User: The target is the arsenate reductase ArsC from Hyphomicrobiales.

Target sequence: MSDQIYNVLFLCTGNSARSILAEAILNRLGAGRFKGYSAGSHPKGVVHPFALELLKNLNYDTSFARSKSWEEFAVPGAPEMDFVFTVCDDAAN

Starting antibody Fv, numbered sequentially along each chain (H: heavy, L: light, target residues unprefixed): VH: EVQLQQSGPVLVKPGASVKISCKASGYIFIFFSMHWVRQSNGKSLEWIGRINPVDGDTSYKHNFKDKASLTVDKSSSTAYMELHSLTSEDSAVYYCARTPLDYWGQGTTLTVSS VL: QAVVTQESALTTSPGETVTLTCRSSTGDPADLYSANWVQEKPDHLFTGLIAGADIQFPGVPARFSGSLIGDKAALTITGAQTEDEAIYFCALRYKYAMVFGGGTKLTVL

Co-folded model of the target and the binder:
Amino acid sequence: MSDQIYNVLFLCTGNSARSILAEAILNRLGAGRFKGYSAGSHPKGVVHPFALELLKNLNYDTSFARSKSWEEFAVPGAPEMDFVFTVCDDAAN
Amino acid sequence: EVQLQQSGPVLVKPGASVKISCKASGYIFIFFSMHWVRQSNGKSLEWIGRINPVDGDTSYKHNFKDKASLTVDKSSSTAYMELHSLTSEDSAVYYCARTPLDYWGQGTTLTVSS
Amino acid sequence: QAVVTQESALTTSPGETVTLTCRSSTGDPADLYSANWVQEKPDHLFTGLIAGADIQFPGVPARFSGSLIGDKAALTITGAQTEDEAIYFCALRYKYAMVFGGGTKLTVL
């Protein structure tokens, strides 16, 4: 399990849309090689309804989807990252 | 741009300890673990260990467990490696490199001479 | 612990395709899925090229590609250039630990 997994963090300001979608897509398409995460610098606290609806229409389980601060990845036990990508999900407003 | 800036070359006597610094810039320091690697005789690379800057968790190659001590200062985005009980066999160039080895420091030459 | 083996030296010419290889002493193909490729140019200039056997880091020239071929990880330079003359290290990742090969000196004549 552990010897081929790369941890990937998708950052945006709100962590409500694009970064949530990127996390979901990577975890499906990259299973076995990648584990996706997302966070925001100023999280909205809620995932955008359109992002949730899109994921449901693509048959994703949305129970993972949570708008959260990147500071959750600064506490003991947080996964180490191999890649960090800045994406823009604030355009949804 | 990502940069890892290491402290300058060091000349010490056998038995001494030395602390090498690696200051990171251009990325969020706490997201990436830092690896330390040495290059002896200008050719072979040997992994020393790594540190997770979030919680200070470390892993070392077996033969370096008593030789090296890795720490970080999150406030200055700086990783440190202290090397203990130095001998002439520890003379090498020492590098920091962030996971997954995409960016490397410029190297710190350590010379242990009697 | 595993030993990682690379060619000690290879020579190519500008415009040619050259392949460098990396093998694990364990013989386990799963070891190769973590293969990293790192370039050392003069004056201790180290740059990562490939992670995870085939993932190019951003900004790496497109002529560098990684793959698995048989029981080896491979770094292929398609259309070698004179500035590609360097030492190339393979490293395999075992959880948090890295095991480096001896490096391949590539000469581009």

Advisor: Every structure and change in binding described here is a prediction, not a measurement.

User: Could you tell me whether H:F31V + H:V54M makes this a weaker binder?

Advisor: Yes, it is predicted to be far weaker, so the start remains the parent sequence. H:F31 lies against L9, W70, M81 and V84, and H:V54 against A74, V75 and P76. The variant cannot be placed reliably. Valine may underfill the first hydrophobic patch, or methionine may crowd the second.

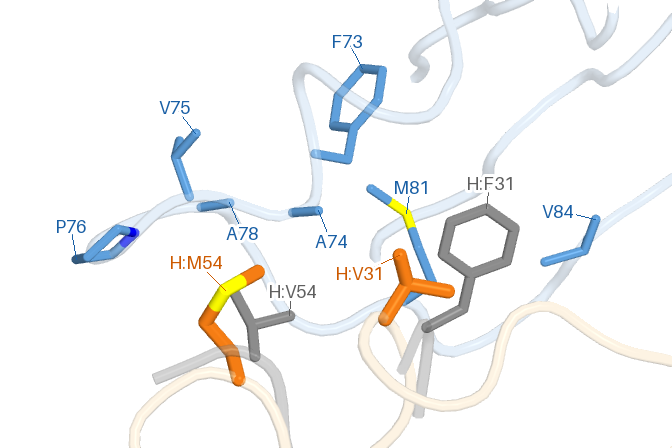
H:F31V + H:V54M near A74, P76, M81 and V84, with old side chains gray, new ones orange and target residues blue. Only one of the repeated predictions is pictured each time, with dashes for its possible hydrogen bonds; the text follows the consensus of the predictions, so the two can differ.

User: Does L:K95L retain, exceed or fall short of the parent's binding?

Advisor: It retains the predicted binding and is not adopted. Lysine has no consistent target contact and leucine only grazes Q4, suggesting a peripheral position.

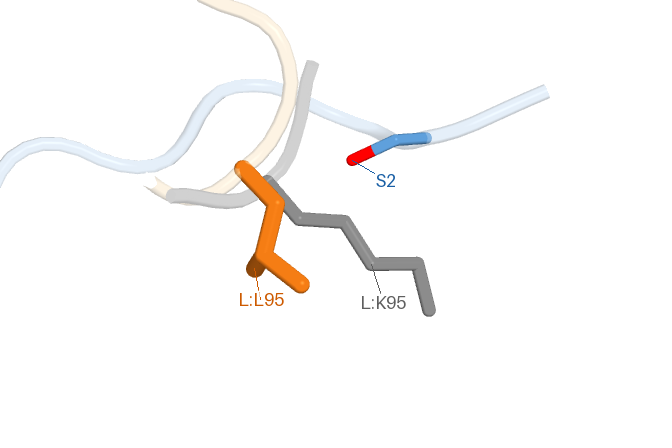
L:K95L beside target S2.

User: Would you expect H:R50Y + L:L32Y to loosen the hold on the target?

Advisor: Yes, the modelled hold loosens greatly, and the pair is dropped. H:R50 forms a salt bridge with E80, whereas L:L32 has no stable contact. The variant's placement is uncertain, but losing the positive charge opposite E80 seems the likelier cause.

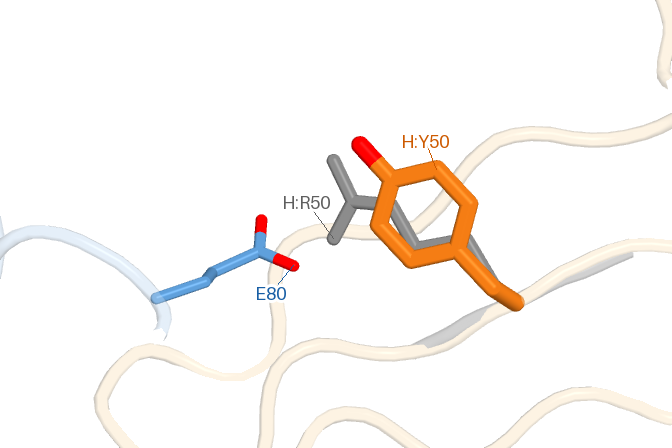
H:R50Y near target E80, overlaid on the parent's pose.

User: Does L:Y33I + L:F57I leave binding unchanged?

Advisor: No, predicted binding goes down, so the parent stays. L:Y33 only brushes Q4, while L:F57 rests on F83. Isoleucine may be a poor substitute in that aromatic pairing, though there is no dependable structure of the variant to show it.

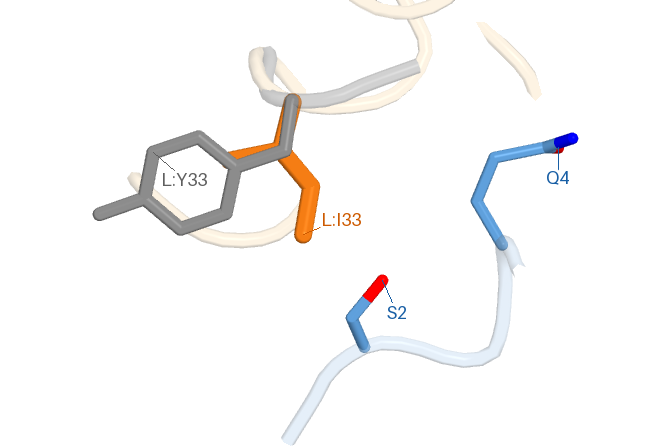
L:Y33I with target S2 and Q4.

User: I wonder whether H:S33G + H:V54A gives a weaker binder.

Advisor: Not weaker; it is predicted to be stronger, in fact, and becomes the parent sequence. Glycine trades serine's hydrogen bond to E80 for a faint touch, and alanine only skims A74, V75 and P76, where valine sat closely. Meanwhile, H:D55 gains a hydrogen bond to the G77 backbone and H:T99 settles against D82. Smaller side chains may let the loops seat better, though neither swap can be credited alone.

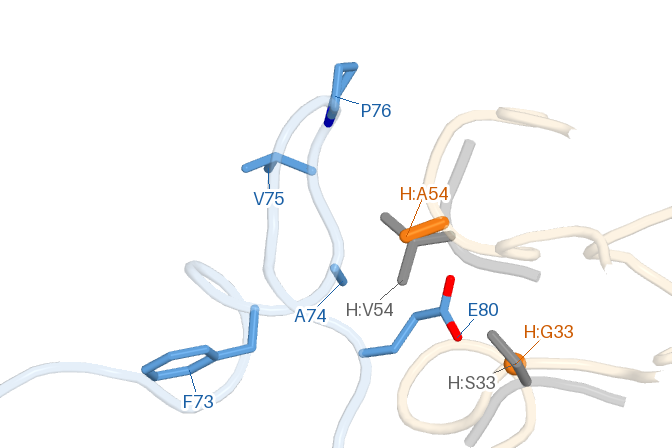
H:S33G + H:V54A with target A74, V75, P76 and E80.

User: Determine whether H:F32Y + L:Y96H retains, exceeds or falls short of this new parent's binding.

Advisor: It falls short in the prediction and is set aside. H:F32 contacts M81, D82 and V84. Tyrosine keeps only V84, adding a hydrogen bond to its backbone that may not repay the lost packing. Either residue at L:96 just grazes E80.

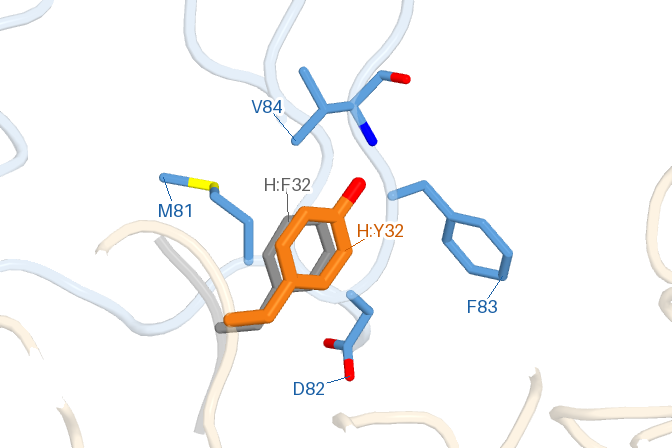
H:F32Y with target M81, D82, F83 and V84.

User: Would you expect L:Y33H + L:R93K to loosen the hold?

Advisor: Yes, it is expected to loosen, and neither swap is kept. L:R93 forms a salt bridge with D82, hydrogen-bonds to Q4 and the I5 backbone, and lies against Y6. Lysine merely brushes Q4, suggesting that charge cannot replace arginine's reach and branched hydrogen-bonding head. Histidine exchanges faint contacts with Y6 and R33 for packing and a hydrogen bond at S2, while the bond from H:D55 to G77 disappears.

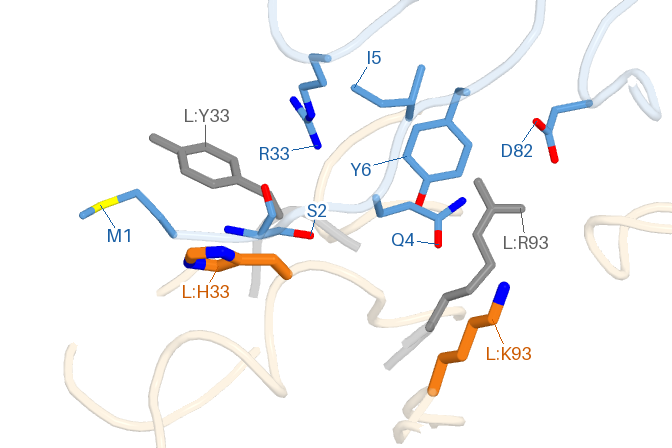
L:Y33H + L:R93K with target S2, Q4, I5, Y6 and D82.

User: Does L:Y33M + L:S34N leave binding unchanged?

Advisor: Yes, essentially unchanged as modelled, so the parent stands. Methionine meets R33 more fully than tyrosine does, while L:34 keeps its Q4 contact but loses its backbone hydrogen bond to Y6. The effects may cancel, or both may be small.

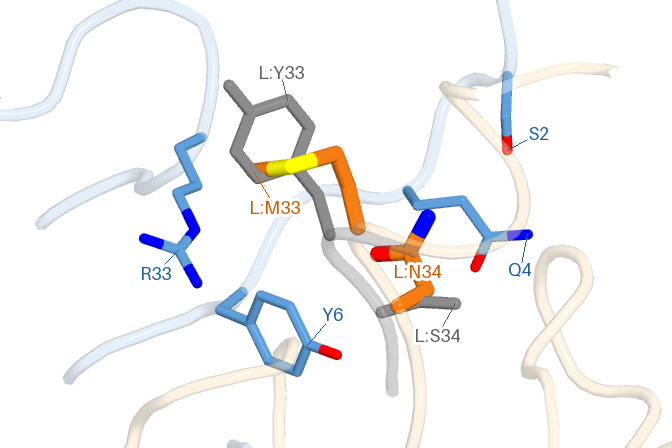
L:Y33M + L:S34N with target Q4, Y6 and R33.

User: Might H:F31W + L:G52D make a weaker binder?

Advisor: Yes, a much weaker one by prediction, and it is discarded. In the parent, H:F31 nestles among L9, W70 and F73, and the L:G52 backbone hydrogen-bonds to Y6 and R33. No trustworthy arrangement emerges for the variant. Tryptophan could be too bulky, or aspartate may not fit where glycine comes so close.

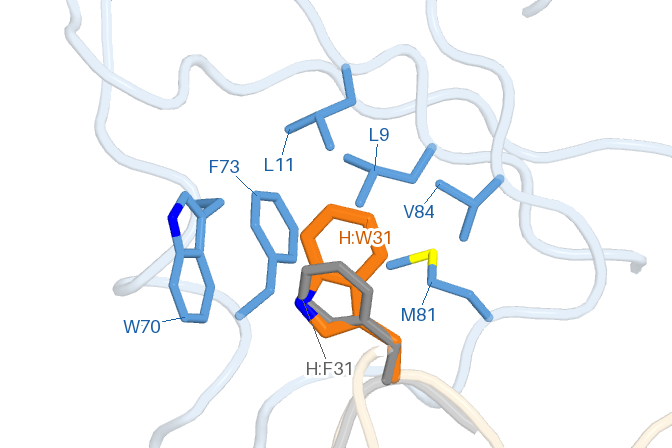
H:F31W overlaid on the parent's pose, among target L9, W70, F73 and M81.

User: Does H:T99I + L:Y96H match, exceed or fall short of the parent?

Advisor: Its computed binding falls far short, so it is dropped. H:T99 sits against D82 and L:Y96 lightly touches E80, but the variant's contacts are unresolved. A larger, nonpolar isoleucine may suit this acidic stretch poorly. However, L:Y96H also appears in an earlier losing pair and may contribute.

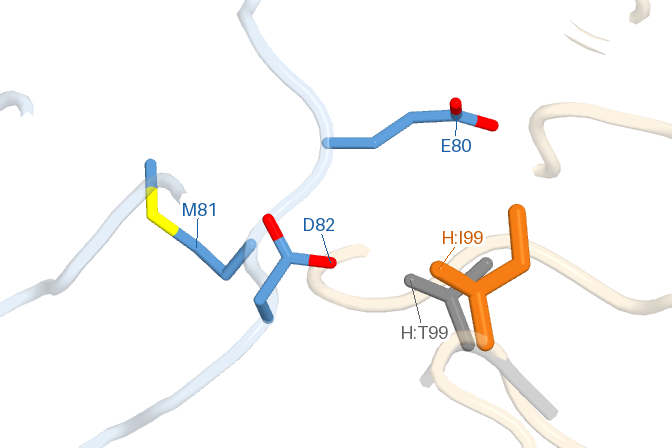
H:T99I with target E80, M81 and D82.

User: Would you expect L:P29E + L:S34N to loosen the hold?

Advisor: No, the predicted hold is about the same, and the parent stays. Neither residue at L:29 engages the target steadily. Asparagine at L:34 remains against Q4, with a hydrogen bond to S2 replacing the backbone bond to Y6, apparently an even trade.

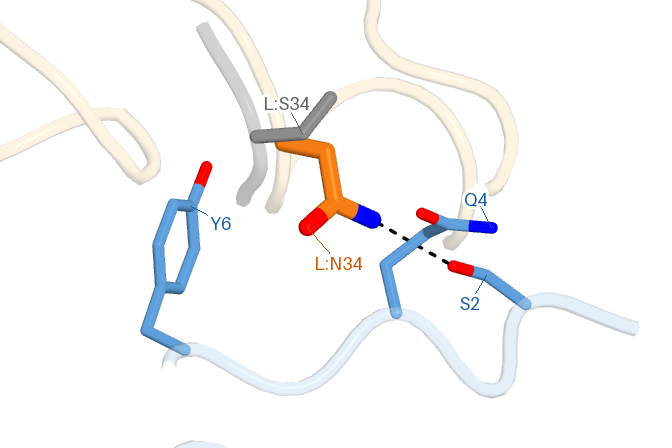
L:S34N with target S2, Q4 and Y6.

User: Does H:F32I + H:G33Y leave binding unchanged?

Advisor: No, predicted binding drops sharply, and the swaps are rejected. H:F32 covers M81, D82 and V84, with H:G33 just reaching E80. The variant finds no convincing fit, perhaps because it removes a useful ring and adds another where there is little room.

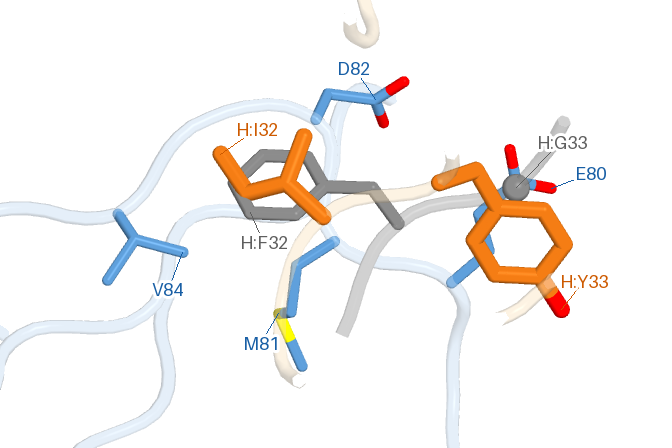
H:F32I + H:G33Y with target E80, M81, D82 and V84.

User: Can you tell me if L:Y94H weakens the binder?

Advisor: It is predicted to be no weaker, just equivalent, and is not carried forward. A glancing contact shifts from Q4 to D3, and L:K95 also comes against D3. These edge contacts seem to matter little.

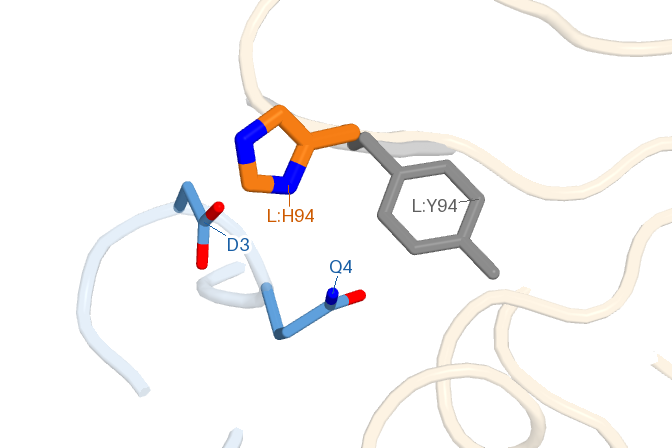
L:Y94H with target D3 and Q4.

User: Determine whether H:I30A + H:P100T retains, exceeds or falls short of the parent's binding.

Advisor: It exceeds it in the prediction and becomes the parent sequence. Alanine keeps isoleucine's contact with A74, while threonine keeps proline's with D82 but gives up F83. Elsewhere, H:I28 reaches W70 and L:A51 reaches F83, although H:D55 loses its bond to G77. The new hydrophobic contacts may explain the gain, which cannot be assigned to one swap.

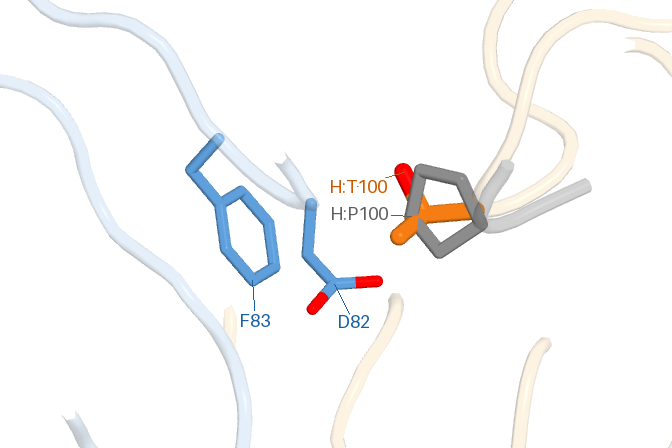
H:P100T with target D82 and F83.

User: Would you expect H:F31A + L:D28L to loosen the hold?

Advisor: Yes, the computed hold loosens, so the parent stands. Alanine preserves the F73 contact and the backbone-to-backbone hydrogen bond with M81, but loses L9 and W70. L:28 has no regular contact either way, so the missing ring is the likely cause.

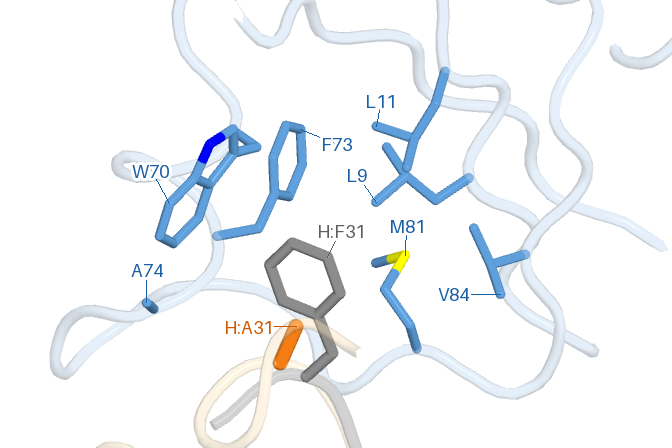
H:F31A with target L9, W70, F73 and M81.

User: Does H:N52P leave binding unchanged?

Advisor: No, modelled binding goes down, and the swap is not kept. Proline lies against E80 as asparagine does, and H:P53 joins it, so local contacts do not explain the decline. Farther off, L:R93 loses its Y6 contact and its backbone hydrogen bond to Q4, possibly because a stiffer loop shifts the antibody.

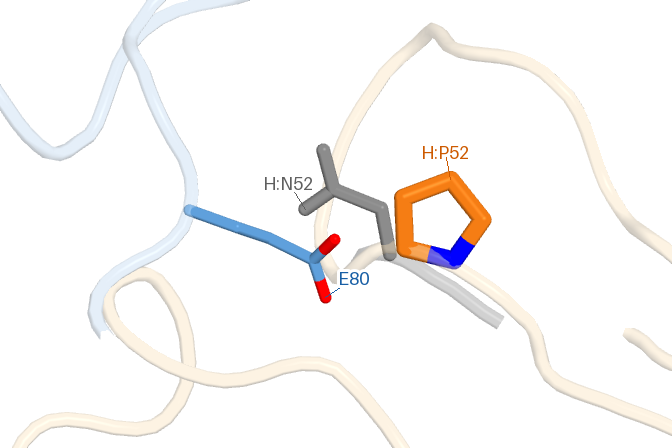
H:N52P beside target E80.

User: I wonder whether H:N52F makes a weaker binder.

Advisor: No, it is predicted to be stronger, and becomes the parent sequence. Phenylalanine keeps the E80 contact and extends to P79, while H:F31 gains V84. Aromatic rings pair well with proline rings, which plausibly explains the benefit of this lone swap.

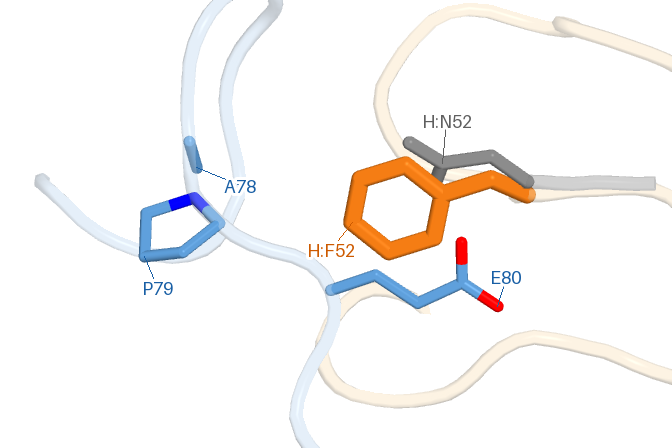
H:N52F with target A78, P79 and E80.

User: Does H:A54I + H:T100D retain, exceed or fall short of that binding?

Advisor: It is predicted to fall far short and is dropped. H:A54 skims A74, V75 and P76, and H:T100 rests against D82, but the variant cannot be positioned with confidence. Aspartate may repel D82, and isoleucine may crowd the target around V75.

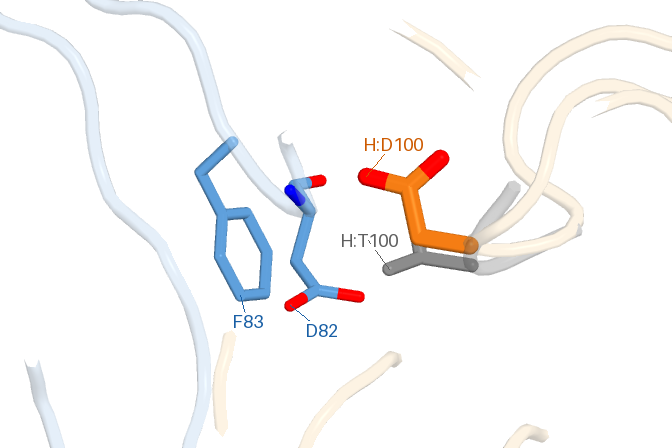
H:T100D near target D82 and F83, overlaid on the parent's pose.

User: Which design is best overall?

Advisor: The one carrying H:I30A + H:S33G + H:N52F + H:V54A + H:P100T. It is predicted to bind far better than the start, with a confidently modelled interface.

Its sequence: VH: EVQLQQSGPVLVKPGASVKISCKASGYIFAFFGMHWVRQSNGKSLEWIGRIFPADGDTSYKHNFKDKASLTVDKSSSTAYMELHSLTSEDSAVYYCARTTLDYWGQGTTLTVSS VL: QAVVTQESALTTSPGETVTLTCRSSTGDPADLYSANWVQEKPDHLFTGLIAGADIQFPGVPARFSGSLIGDKAALTITGAQTEDEAIYFCALRYKYAMVFGGGTKLTVL

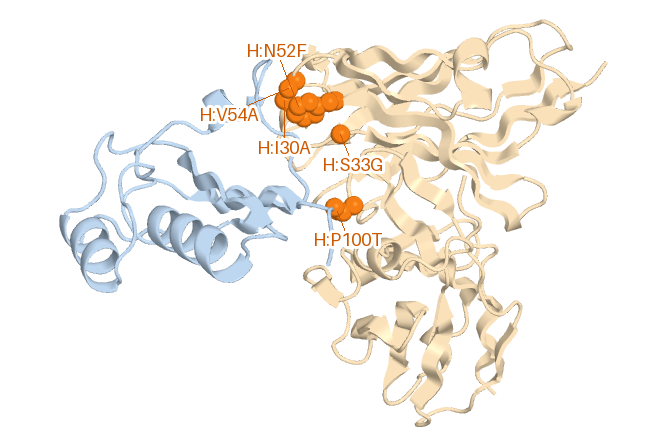
The final complex, with the target pale blue, the binder pale orange and side chains that differ from the start as orange spheres.

User: What does this target want from a binder?

Advisor: The predictions favor hydrophobic packing flanked by matched charges. Phenylalanine suits H:31 against L9, W70, F73 and V84, H:32 along M81 to V84, and H:52 over P79 and E80, while L:I55 and L:F57 cover F83. Arginines at H:50 and L:93 pair with E80 and D82 respectively, and L:D54 pairs with R33.

They also favor small residues where the loops approach closely: glycine at H:33 and L:52, alanine at H:30 and H:54, and threonine at H:99 and H:100. They argue against adding bulk there, placing an acid beside D82, resizing H:F31, putting proline at H:52 or replacing either arginine. L:29, L:34, L:94 and L:95 tolerate the swaps tried. Since most swaps come in pairs, these preferences are largely inferences, and H:N52F is the only predicted gain traced to a single swap.